Target, a putative Se/S carrier protein-like domain from Clostridiaceae: MKNMPEEESYYIAVFESKNHALQTYQHLEGLNLQQFQIIATPCKIKAGCSYSIRFDALEDLDVLIRETKRVHKKIASVYYVERTNRIRSFKKIKII

Starting nanobody (VHH), numbered sequentially rather than by an antibody scheme: DVQLQASGGGSVQAGGSLRLSCVASQNISDFIAMGWYRQVPGSQRERVALILGDNIYYAGSVEGRFTISRDNAKNSIYLQMNNLKPEDSAVYYCRAGRSGSYWGQGTQVTVSS

Computed backbone of the complex, before any changes:
């Protein structure tokens, strides 16, 4: 159902800086962890030129946290994103 | 969907050069990640070169010999391969996208000693 245009849900991780996001993504890509996508940070979350990492399944958050720590970077926040009828909502989720 | 079409492979003697091209079906100016990968039968695909934002990364085995570039006006991504070695022989794939990754079809590079 992920290709249905009416509904879409996913997660995005916002990092402490643009450099943190890019260096973390380069690390994940080098490990062939293709479930993670580099995206431009949505303007509703942060204005300006920044990058975030998208993933579709909550269980991949643990992988992301682990690998981010391994490269000494920090996730600032994670959002659950849901789009219904062209309206996107962003819900910050607690990470531990 | 983005369609990517890779070309420019072929056969060359060691020490020679080839230039690979990857043409996208849409504008690439806002693509975040663009790269070249290669695969030898029986092995996993390995990253050769990656443009990520303003940064470029190369595999250690090709650094100094290969150059990745982009031409937004032609919706194209290139890999200039100089001083080719037999171990560079592989199927080469381009990968690119805005919020995801799409793969091109492979183009064969064969380097004979």
């Amino acid at each position: 159902m992920k290709n249905m245009p009416e509904e879409e849900s996913y997660y995005i991780a916002v990092f402490e800086s643009k450099n943190h996001a890019l260096q973390t993504y380069q690390h994940l890509e080098g490990l062939n962890l293709q479930q993670f996508q580099i995206i431009a940070t949505p303007c509703k979350i942060k204005a300006g030129c920044s990058y975030s990492i998208r993933f579709d399944a909550l269980e991949d958050l643990d992988v992301l946290i682990r690998e981010t720590k391994r490269v000494h970077k920090k996730i600032a926040s994670v959002y659950y994103v849901e789009r219904t009828n062209r309206i996107r909502s962003f819900k910050k989720i607690k990470i531990i | 969907d983005v369609q990517l079409q890779a070309s420019g492979g072929g056969s060359v003697q060691a020490g020679g050069s080839l230039r690979l091209s990857c043409v996208a079906s849409q504008n690439i100016s806002d693509f975040i990640a663009m790269g070249w990968y290669r695969q030898v039968p029986g092995s996993q695909r390995e990253r050769v070169a990656l443009i990520l934002g303003d940064n470029i990364y190369y595999a250690g085995s090709v650094e100094g010999r290969f150059t990745i570039s982009r031409d937004n006006a032609k919706n194209s991504i290139y890999l200039q391969m100089n001083n080719l070695k037999p171990e560079d022989s592989a199927v080469y794939y381009c990968r690119a996208g805005r919020s995801g990754s799409y793969w091109g079809q492979g183009t064969q590079v064969t380097v004979s000693s």

The site on the target comprised a helix running through Leu22, Tyr25, Gln26 and Glu29, a loop holding Asn32, Gln34 and Phe36, and a strand from Gln37 to Ala40, with Tyr51 and Arg54 nearby. All structures and outcomes here are model predictions, unverified by experiment. Each trial changed the binder and was compared with the baseline, the best design up to that point.

Trial 1 made Gly97Asn and Arg98Phe in CDR3, and the read was a probable gain in predicted affinity. The starting design had no reliable placement on the target. Now Asn97 packed against target Ile38 and hydrogen-bonded to its backbone, while Phe98 formed a main-chain hydrogen bond with target Ala40. A small amide suits the exposed polar groups of a strand, though neither change was tested alone. This became the baseline.

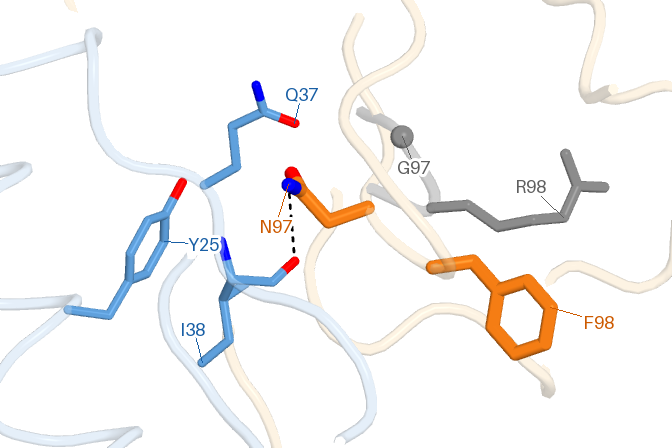
Gly97Asn and Arg98Phe by target Tyr25, Gln37 and Ile38, with old side chains gray, new ones orange and target residues blue. Each close-up shows one of several predicted models, with close polar atoms joined by dashes; the text goes by what most predictions agree on, which may be fewer bonds.

Carrying Tyr57Glu in CDR2 and Ser99Ala in CDR3, the modelled complex in trial 2 appeared far less stable than the baseline. Tyr57 had rested against target Gln26, and Ser99 had grazed target Ile39. The variant could not be placed with confidence, so there were no new contacts to show which change was responsible.

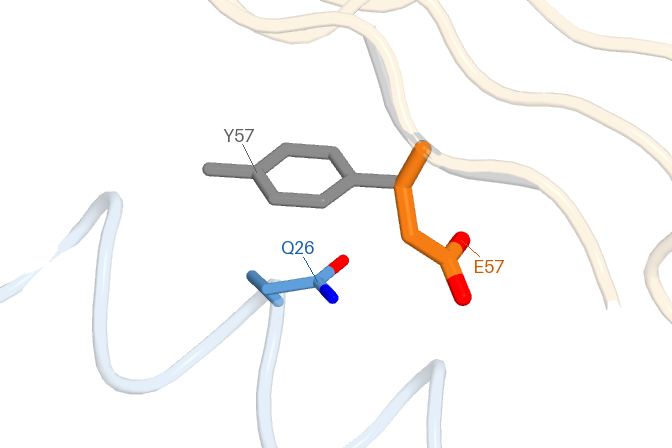
Tyr57Glu by target Gln26, with the variant laid onto the earlier design's pose.

After Ala33Ser in CDR1 and Leu50Phe in CDR2, predicted affinity in trial 3 stayed about level. Ser33 brushed target Tyr25 as well as Ile38, and the larger Phe50 reached target Gln26 while keeping the leucine's contact with Glu29. Binder Asn97 swapped its bond to the target Ile38 backbone for one to Tyr25. The extra contact brought no evident benefit, and the baseline stood.

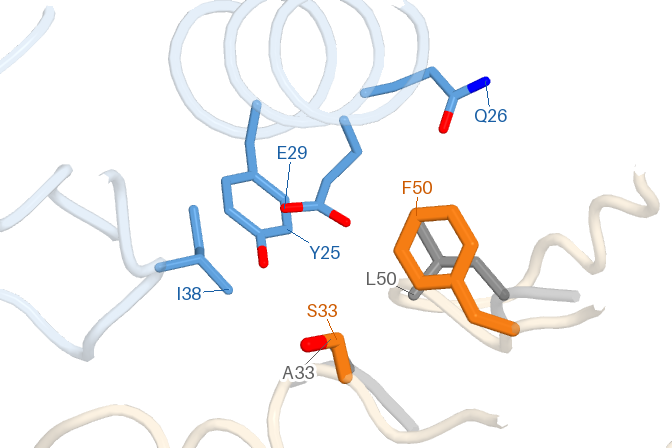
Leu50Phe and Ala33Ser by target Tyr25, Gln26, Glu29 and Ile38.

In trial 4, Tyr57Phe with Gly100Pro in CDR3 greatly weakened the predicted association, leaving no dependable binding mode. The first change took the hydroxyl off the ring beside target Gln26. The second put a rigid residue where glycine had skimmed target Gln37 and Ile39. Proline may have distorted the loop, but the effects could not be separated.

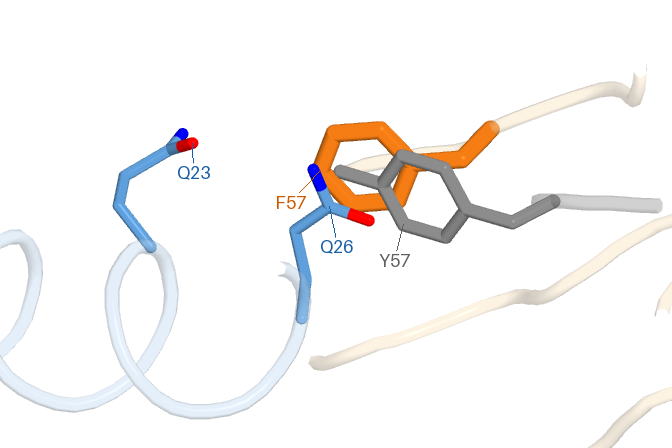
Tyr57Phe by target Gln23 and Gln26.

With Tyr57Gln, Gly100Tyr and Ser101Thr, the modelled association in trial 5 seemed to hold, although the binder shifted. Gln57 only grazed target Gln26 and Glu29, Tyr100 reached target Met4, and Thr101 hydrogen-bonded to target Gln37 without the serine's packing. Binder Arg47 lost its contacts with target Gln26 and Glu29, and binder Arg95 lost its salt bridge to Glu29. Gains and losses may have cancelled, and the baseline was kept.

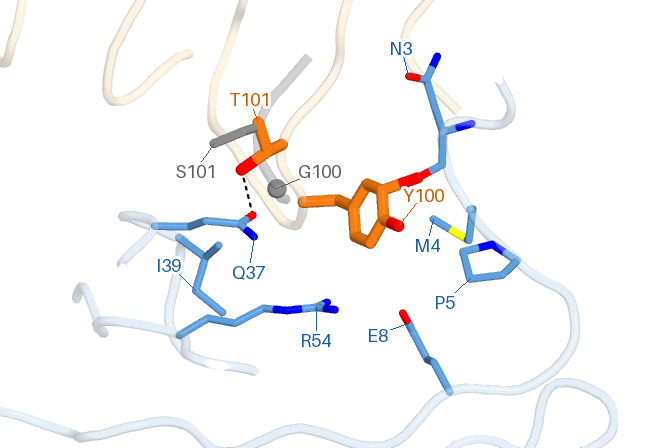
Gly100Tyr and Ser101Thr by target Met4, Gln37, Ile39 and Arg54.

Trial 6 tested Asn97Phe alone, and the read was a large loss in predicted affinity. The model no longer settled on a placement. A phenyl ring cannot reproduce the asparagine's hydrogen bond to the target Ile38 backbone, and it probably also needed more room than the position offered.

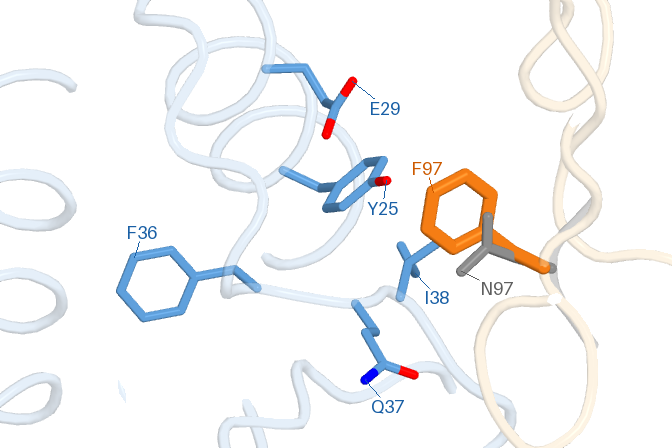
Asn97Phe by target Tyr25, Glu29, Gln37 and Ile38, with the variant laid onto the earlier design's pose.

Carrying Asn97Trp, the complex in trial 7 was predicted to be much less stable, with no trustworthy pose. Tryptophan can donate a hydrogen bond, but from a large, rigid ring. Together with the phenylalanine result, this suggested that the space beside target Ile38 called for a compact polar group.

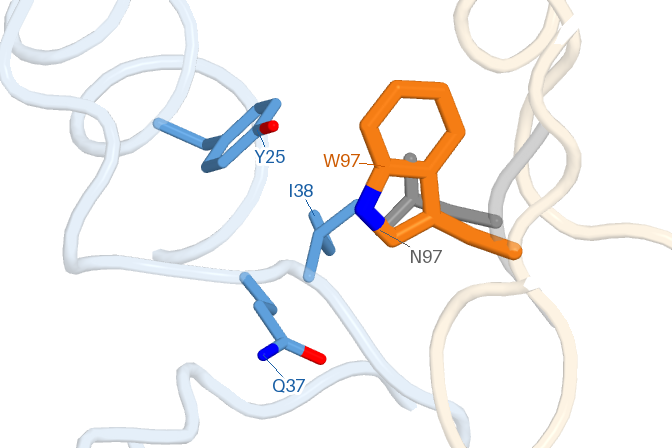
Asn97Trp by target Tyr25, Gln37 and Ile38.

Trial 8 combined Ile32Tyr and Ala33Ile in CDR1, and predicted affinity fell far below the baseline. Binder Ile32 had nestled against target Ile38, Ile39, Ala40 and Tyr51, with Ala33 just reaching Ile38. Both replacements added bulk, and the pose became uncertain. Crowding of this largely hydrophobic patch was a plausible cause, from either change or both.

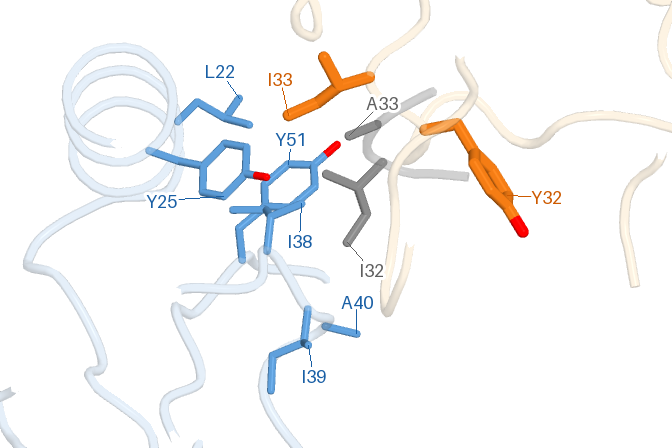
Ile32Tyr and Ala33Ile by target Tyr25, Ile38, Ile39, Ala40 and Tyr51.

Relative to the baseline, Tyr57Asp in trial 9 greatly strengthened the predicted association. Asp57 made less contact with target Gln26 than the tyrosine had, and the gains lay elsewhere. Binder Tyr37 packed against target Glu29, the backbone of binder Arg47 bonded to target Asn32, and binder Arg95 bonded to the target Phe36 backbone, although Arg47 lost its bond to Gln26.

The short side chain may have let the binder seat better against the helix and loop. Neither charge nor removal of the ring was a sure explanation, since the longer glutamate and glutamine had brought no gain, albeit alongside other changes. Asp57 was carried forward.

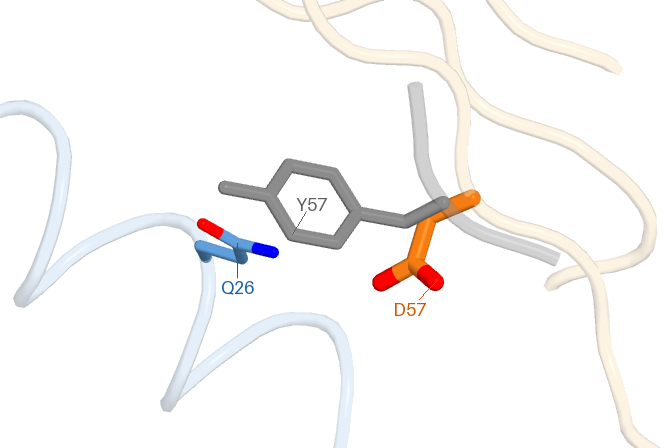
Tyr57Asp by target Gln26.

With Leu52Met in CDR2, Asn97Leu and Phe98Ile, the modelled association in trial 10 deteriorated sharply, and no clear pose emerged. Leu52 had lain against target Leu22, Tyr25 and Gln26, and Phe98 had bonded to target Ala40 through its main chain. Asn97 in this baseline bonded to target Tyr25, which leucine, similar in size but nonpolar, could not do. That made Asn97Leu a likely but unproven contributor.

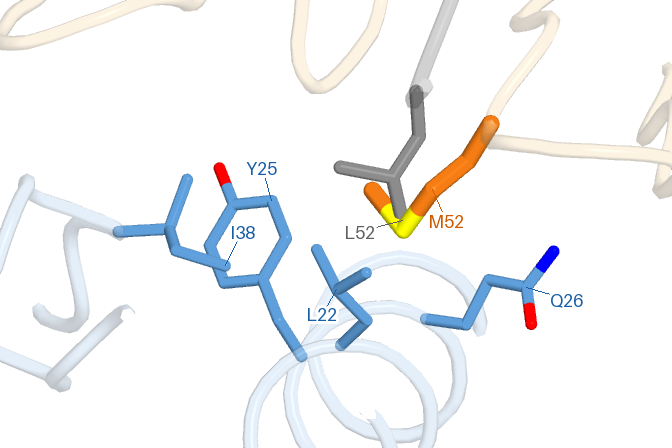
Leu52Met by target Leu22, Tyr25, Gln26 and Ile38.

For Leu52Ile with Gly100Met in trial 11, the read was a steep drop in predicted affinity. Isoleucine branches closer to the backbone than leucine and may have fitted the target helix poorly. Methionine added a long side chain near target Gln37, Ile39 and Arg54. With no reliable placement, the cause stayed open.

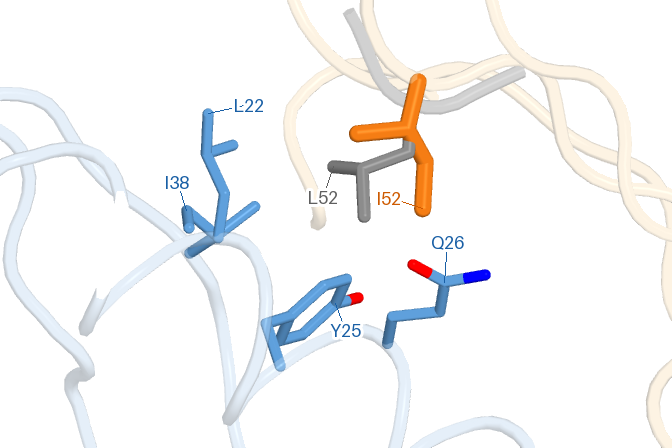
Leu52Ile by target Leu22, Tyr25, Gln26 and Ile38, with the variant laid onto the earlier design's pose.

Carrying Ser101Arg, the modelled complex in trial 12 appeared far less stable. Arg101 kept the serine's contacts with target Gln37 and added a hydrogen bond to the target Gln34 backbone. In the framework, Arg47 gained a bond to the target Glu29 backbone, but Gln44 and Arg47 both lost their bonds to target Asn32, and Tyr37 came off Glu29. The long side chain probably gained its bond at the expense of the framework's fit.

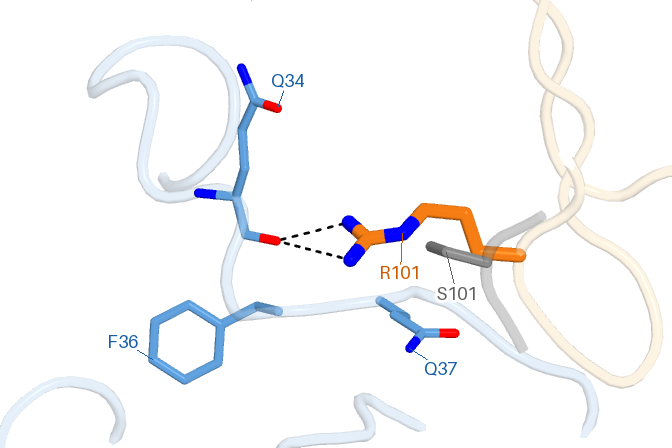
Ser101Arg by target Gln34, Phe36 and Gln37.

Trial 13 made Phe98Arg and Ser99Thr, and predicted affinity improved. The restored Arg98 kept the main-chain bond to target Ala40, and Thr99 touched target Ile39 and Arg54 as lightly as serine had, so the contacts did not explain the gain. The phenyl ring was evidently dispensable, which pointed to Asn97 as the likelier contributor in trial 1. This became the baseline.

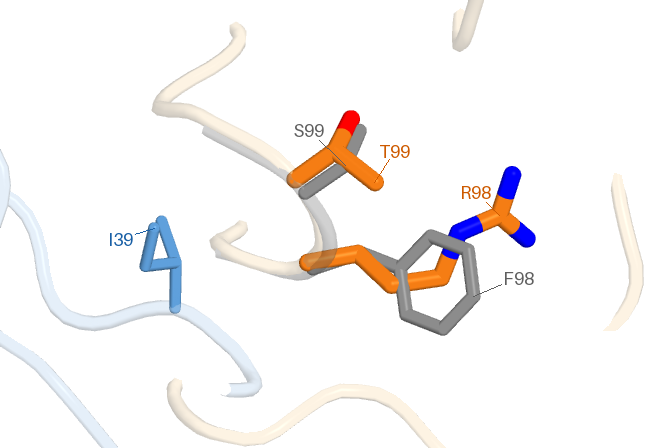
Phe98Arg and Ser99Thr by target Ile39.

In trial 14, Thr99Phe with Gly100Tyr weakened the predicted association. Phe99 packed against target Tyr10, Ile39 and Arg54 and bonded to Arg54 through its backbone. Tyr100 lay against target Lys2 and hydrogen-bonded to Glu8. Binder Arg95, however, lost its bond to the target Gln34 backbone, so reaching these outlying residues may have pulled CDR3 from a better position.

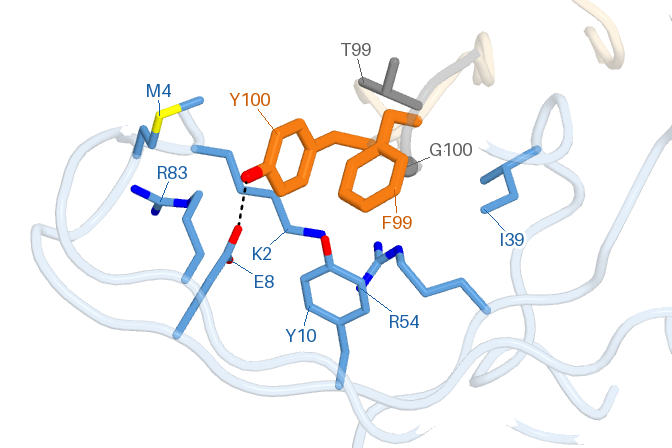
Gly100Tyr and Thr99Phe by target Lys2, Glu8, Tyr10, Ile39 and Arg54.

With Ala33Ile and Leu52Phe, the computed association in trial 15 deteriorated badly, and the binder had no convincing placement. Both original residues had touched target Tyr25 and Ile38, with Leu52 also covering Leu22 and Gln26. Enlarging both probably overfilled the space between helix and strand. Ile33 had also featured in trial 8, but was never tested alone.

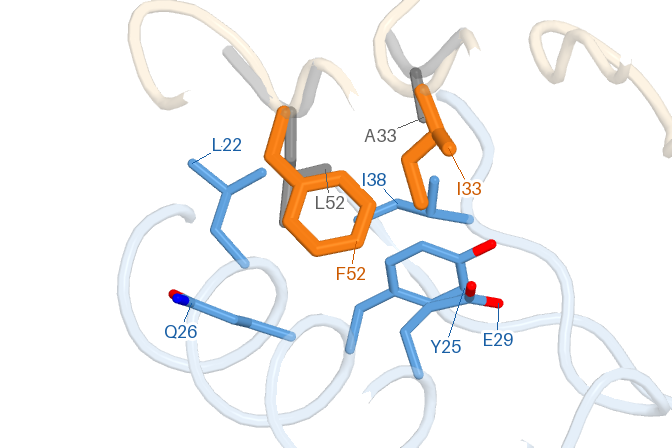
Leu52Phe and Ala33Ile by target Leu22, Tyr25, Gln26 and Ile38, with the variant laid onto the earlier design's pose.

Trial 16 combined Asp54Ser and Asn55Gln in CDR2 with Gly100Ala, and the read was a gain in predicted affinity. Binder positions 54 and 55 had no lasting target contact before or after, and Ala100 skimmed target Gln37, Ile39 and Arg54 as glycine had. Alanine may have steadied the loop, but the contacts offered no explanation. All three changes entered the baseline.

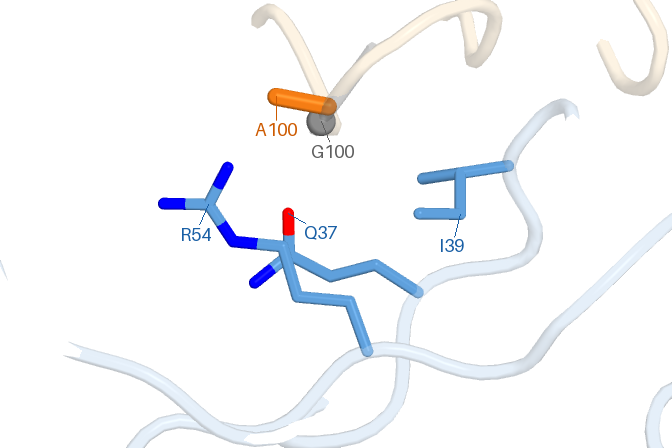
Gly100Ala by target Gln37, Ile39 and Arg54.

Carrying Thr99Phe and Ser101Thr, the modelled complex in trial 17 appeared much less stable. Phe99 lay against target Ala40, and Thr101 hydrogen-bonded to target Gln37 but gave up the serine's main-chain bond and packing. Binder Tyr37 came off target Glu29 and Gln34, and binder Gln44 lost its bond to the target Asn32 backbone. As in trial 12, a bulkier CDR3 seemed to disturb the framework contacts.

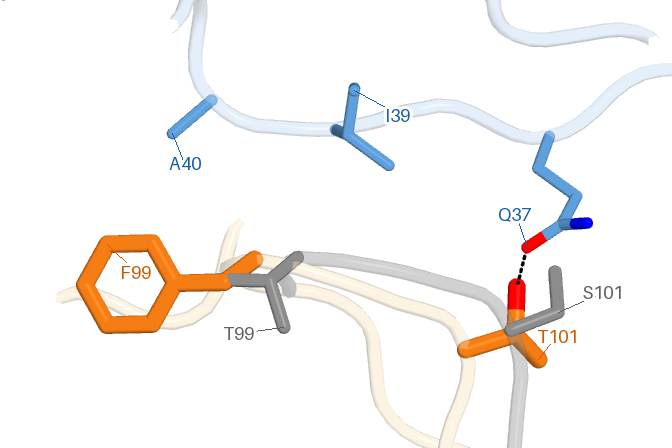
Ser101Thr and Thr99Phe by target Gln37, Ile39 and Ala40.

After Ile32Met and Leu52Met in trial 18, predicted affinity diminished. Met32 kept the isoleucine's partners, but Met52 no longer reached target Leu22. Binder Asn97 switched its bond from the target Ile38 backbone to Tyr25, and the binder backbone lost a bond from Arg45 to target Asn32 while gaining one from Thr99 to target Arg54. Flexible methionines may have packed less snugly than the branched originals.

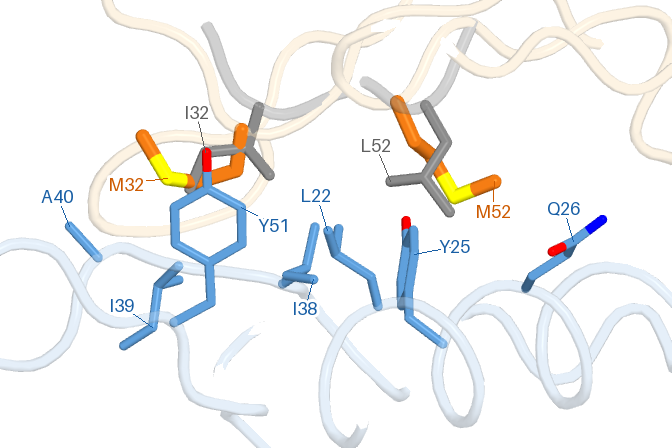
Ile32Met and Leu52Met by target Leu22, Tyr25, Gln26, Ile38 and Tyr51.

The best design overall came from trial 16: DVQLQASGGGSVQAGGSLRLSCVASQNISDFIAMGWYRQVPGSQRERVALILGSQIDYAGSVEGRFTISRDNAKNSIYLQMNNLKPEDSAVYYCRANRTASYWGQGTQVTVSS

It differed from the start by Asp54Ser, Asn55Gln, Tyr57Asp, Gly97Asn, Ser99Thr and Gly100Ala. It was predicted to bind far better, with a confidently modelled interface.

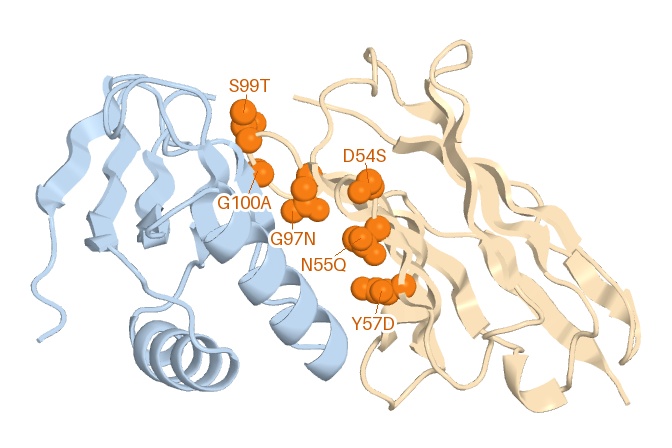
The whole final complex, with the target pale blue, the binder pale orange and side chains that differ from the start as orange spheres.

Along the target strand, the predictions favored a compact amide at binder position 97, bonding to the Ile38 backbone, with main-chain bonds from binder Arg98 to Ala40 and from binder Ser101 to Gln37. They favored mid-sized branched hydrophobes for packing: binder Ile32 against target Ile38 to Ala40 and Tyr51, and binder Leu52 against target Leu22, Tyr25 and Gln26. A short aspartate at binder position 57 gave the clearest single gain and ultimately hydrogen-bonded to target Gln26.

The favored pose also kept binder Arg95 salt-bridged to target Glu29 and bonded to Tyr25 and the Gln34 and Phe36 backbones. Binder Tyr37, Gln44, Arg45 and Arg47 held the target's Glu29, Asn32 and Gln34, with binder Leu50 also against Glu29.

The predictions argued against aromatics at binder position 97 and arginine at 101. On evidence from combined changes, they also favored keeping positions 33, 99 and 100 small and leaving 32 and 52 as they were. Extra contacts from larger side chains did not pay when bonds to the target's helix and loop were lost with them.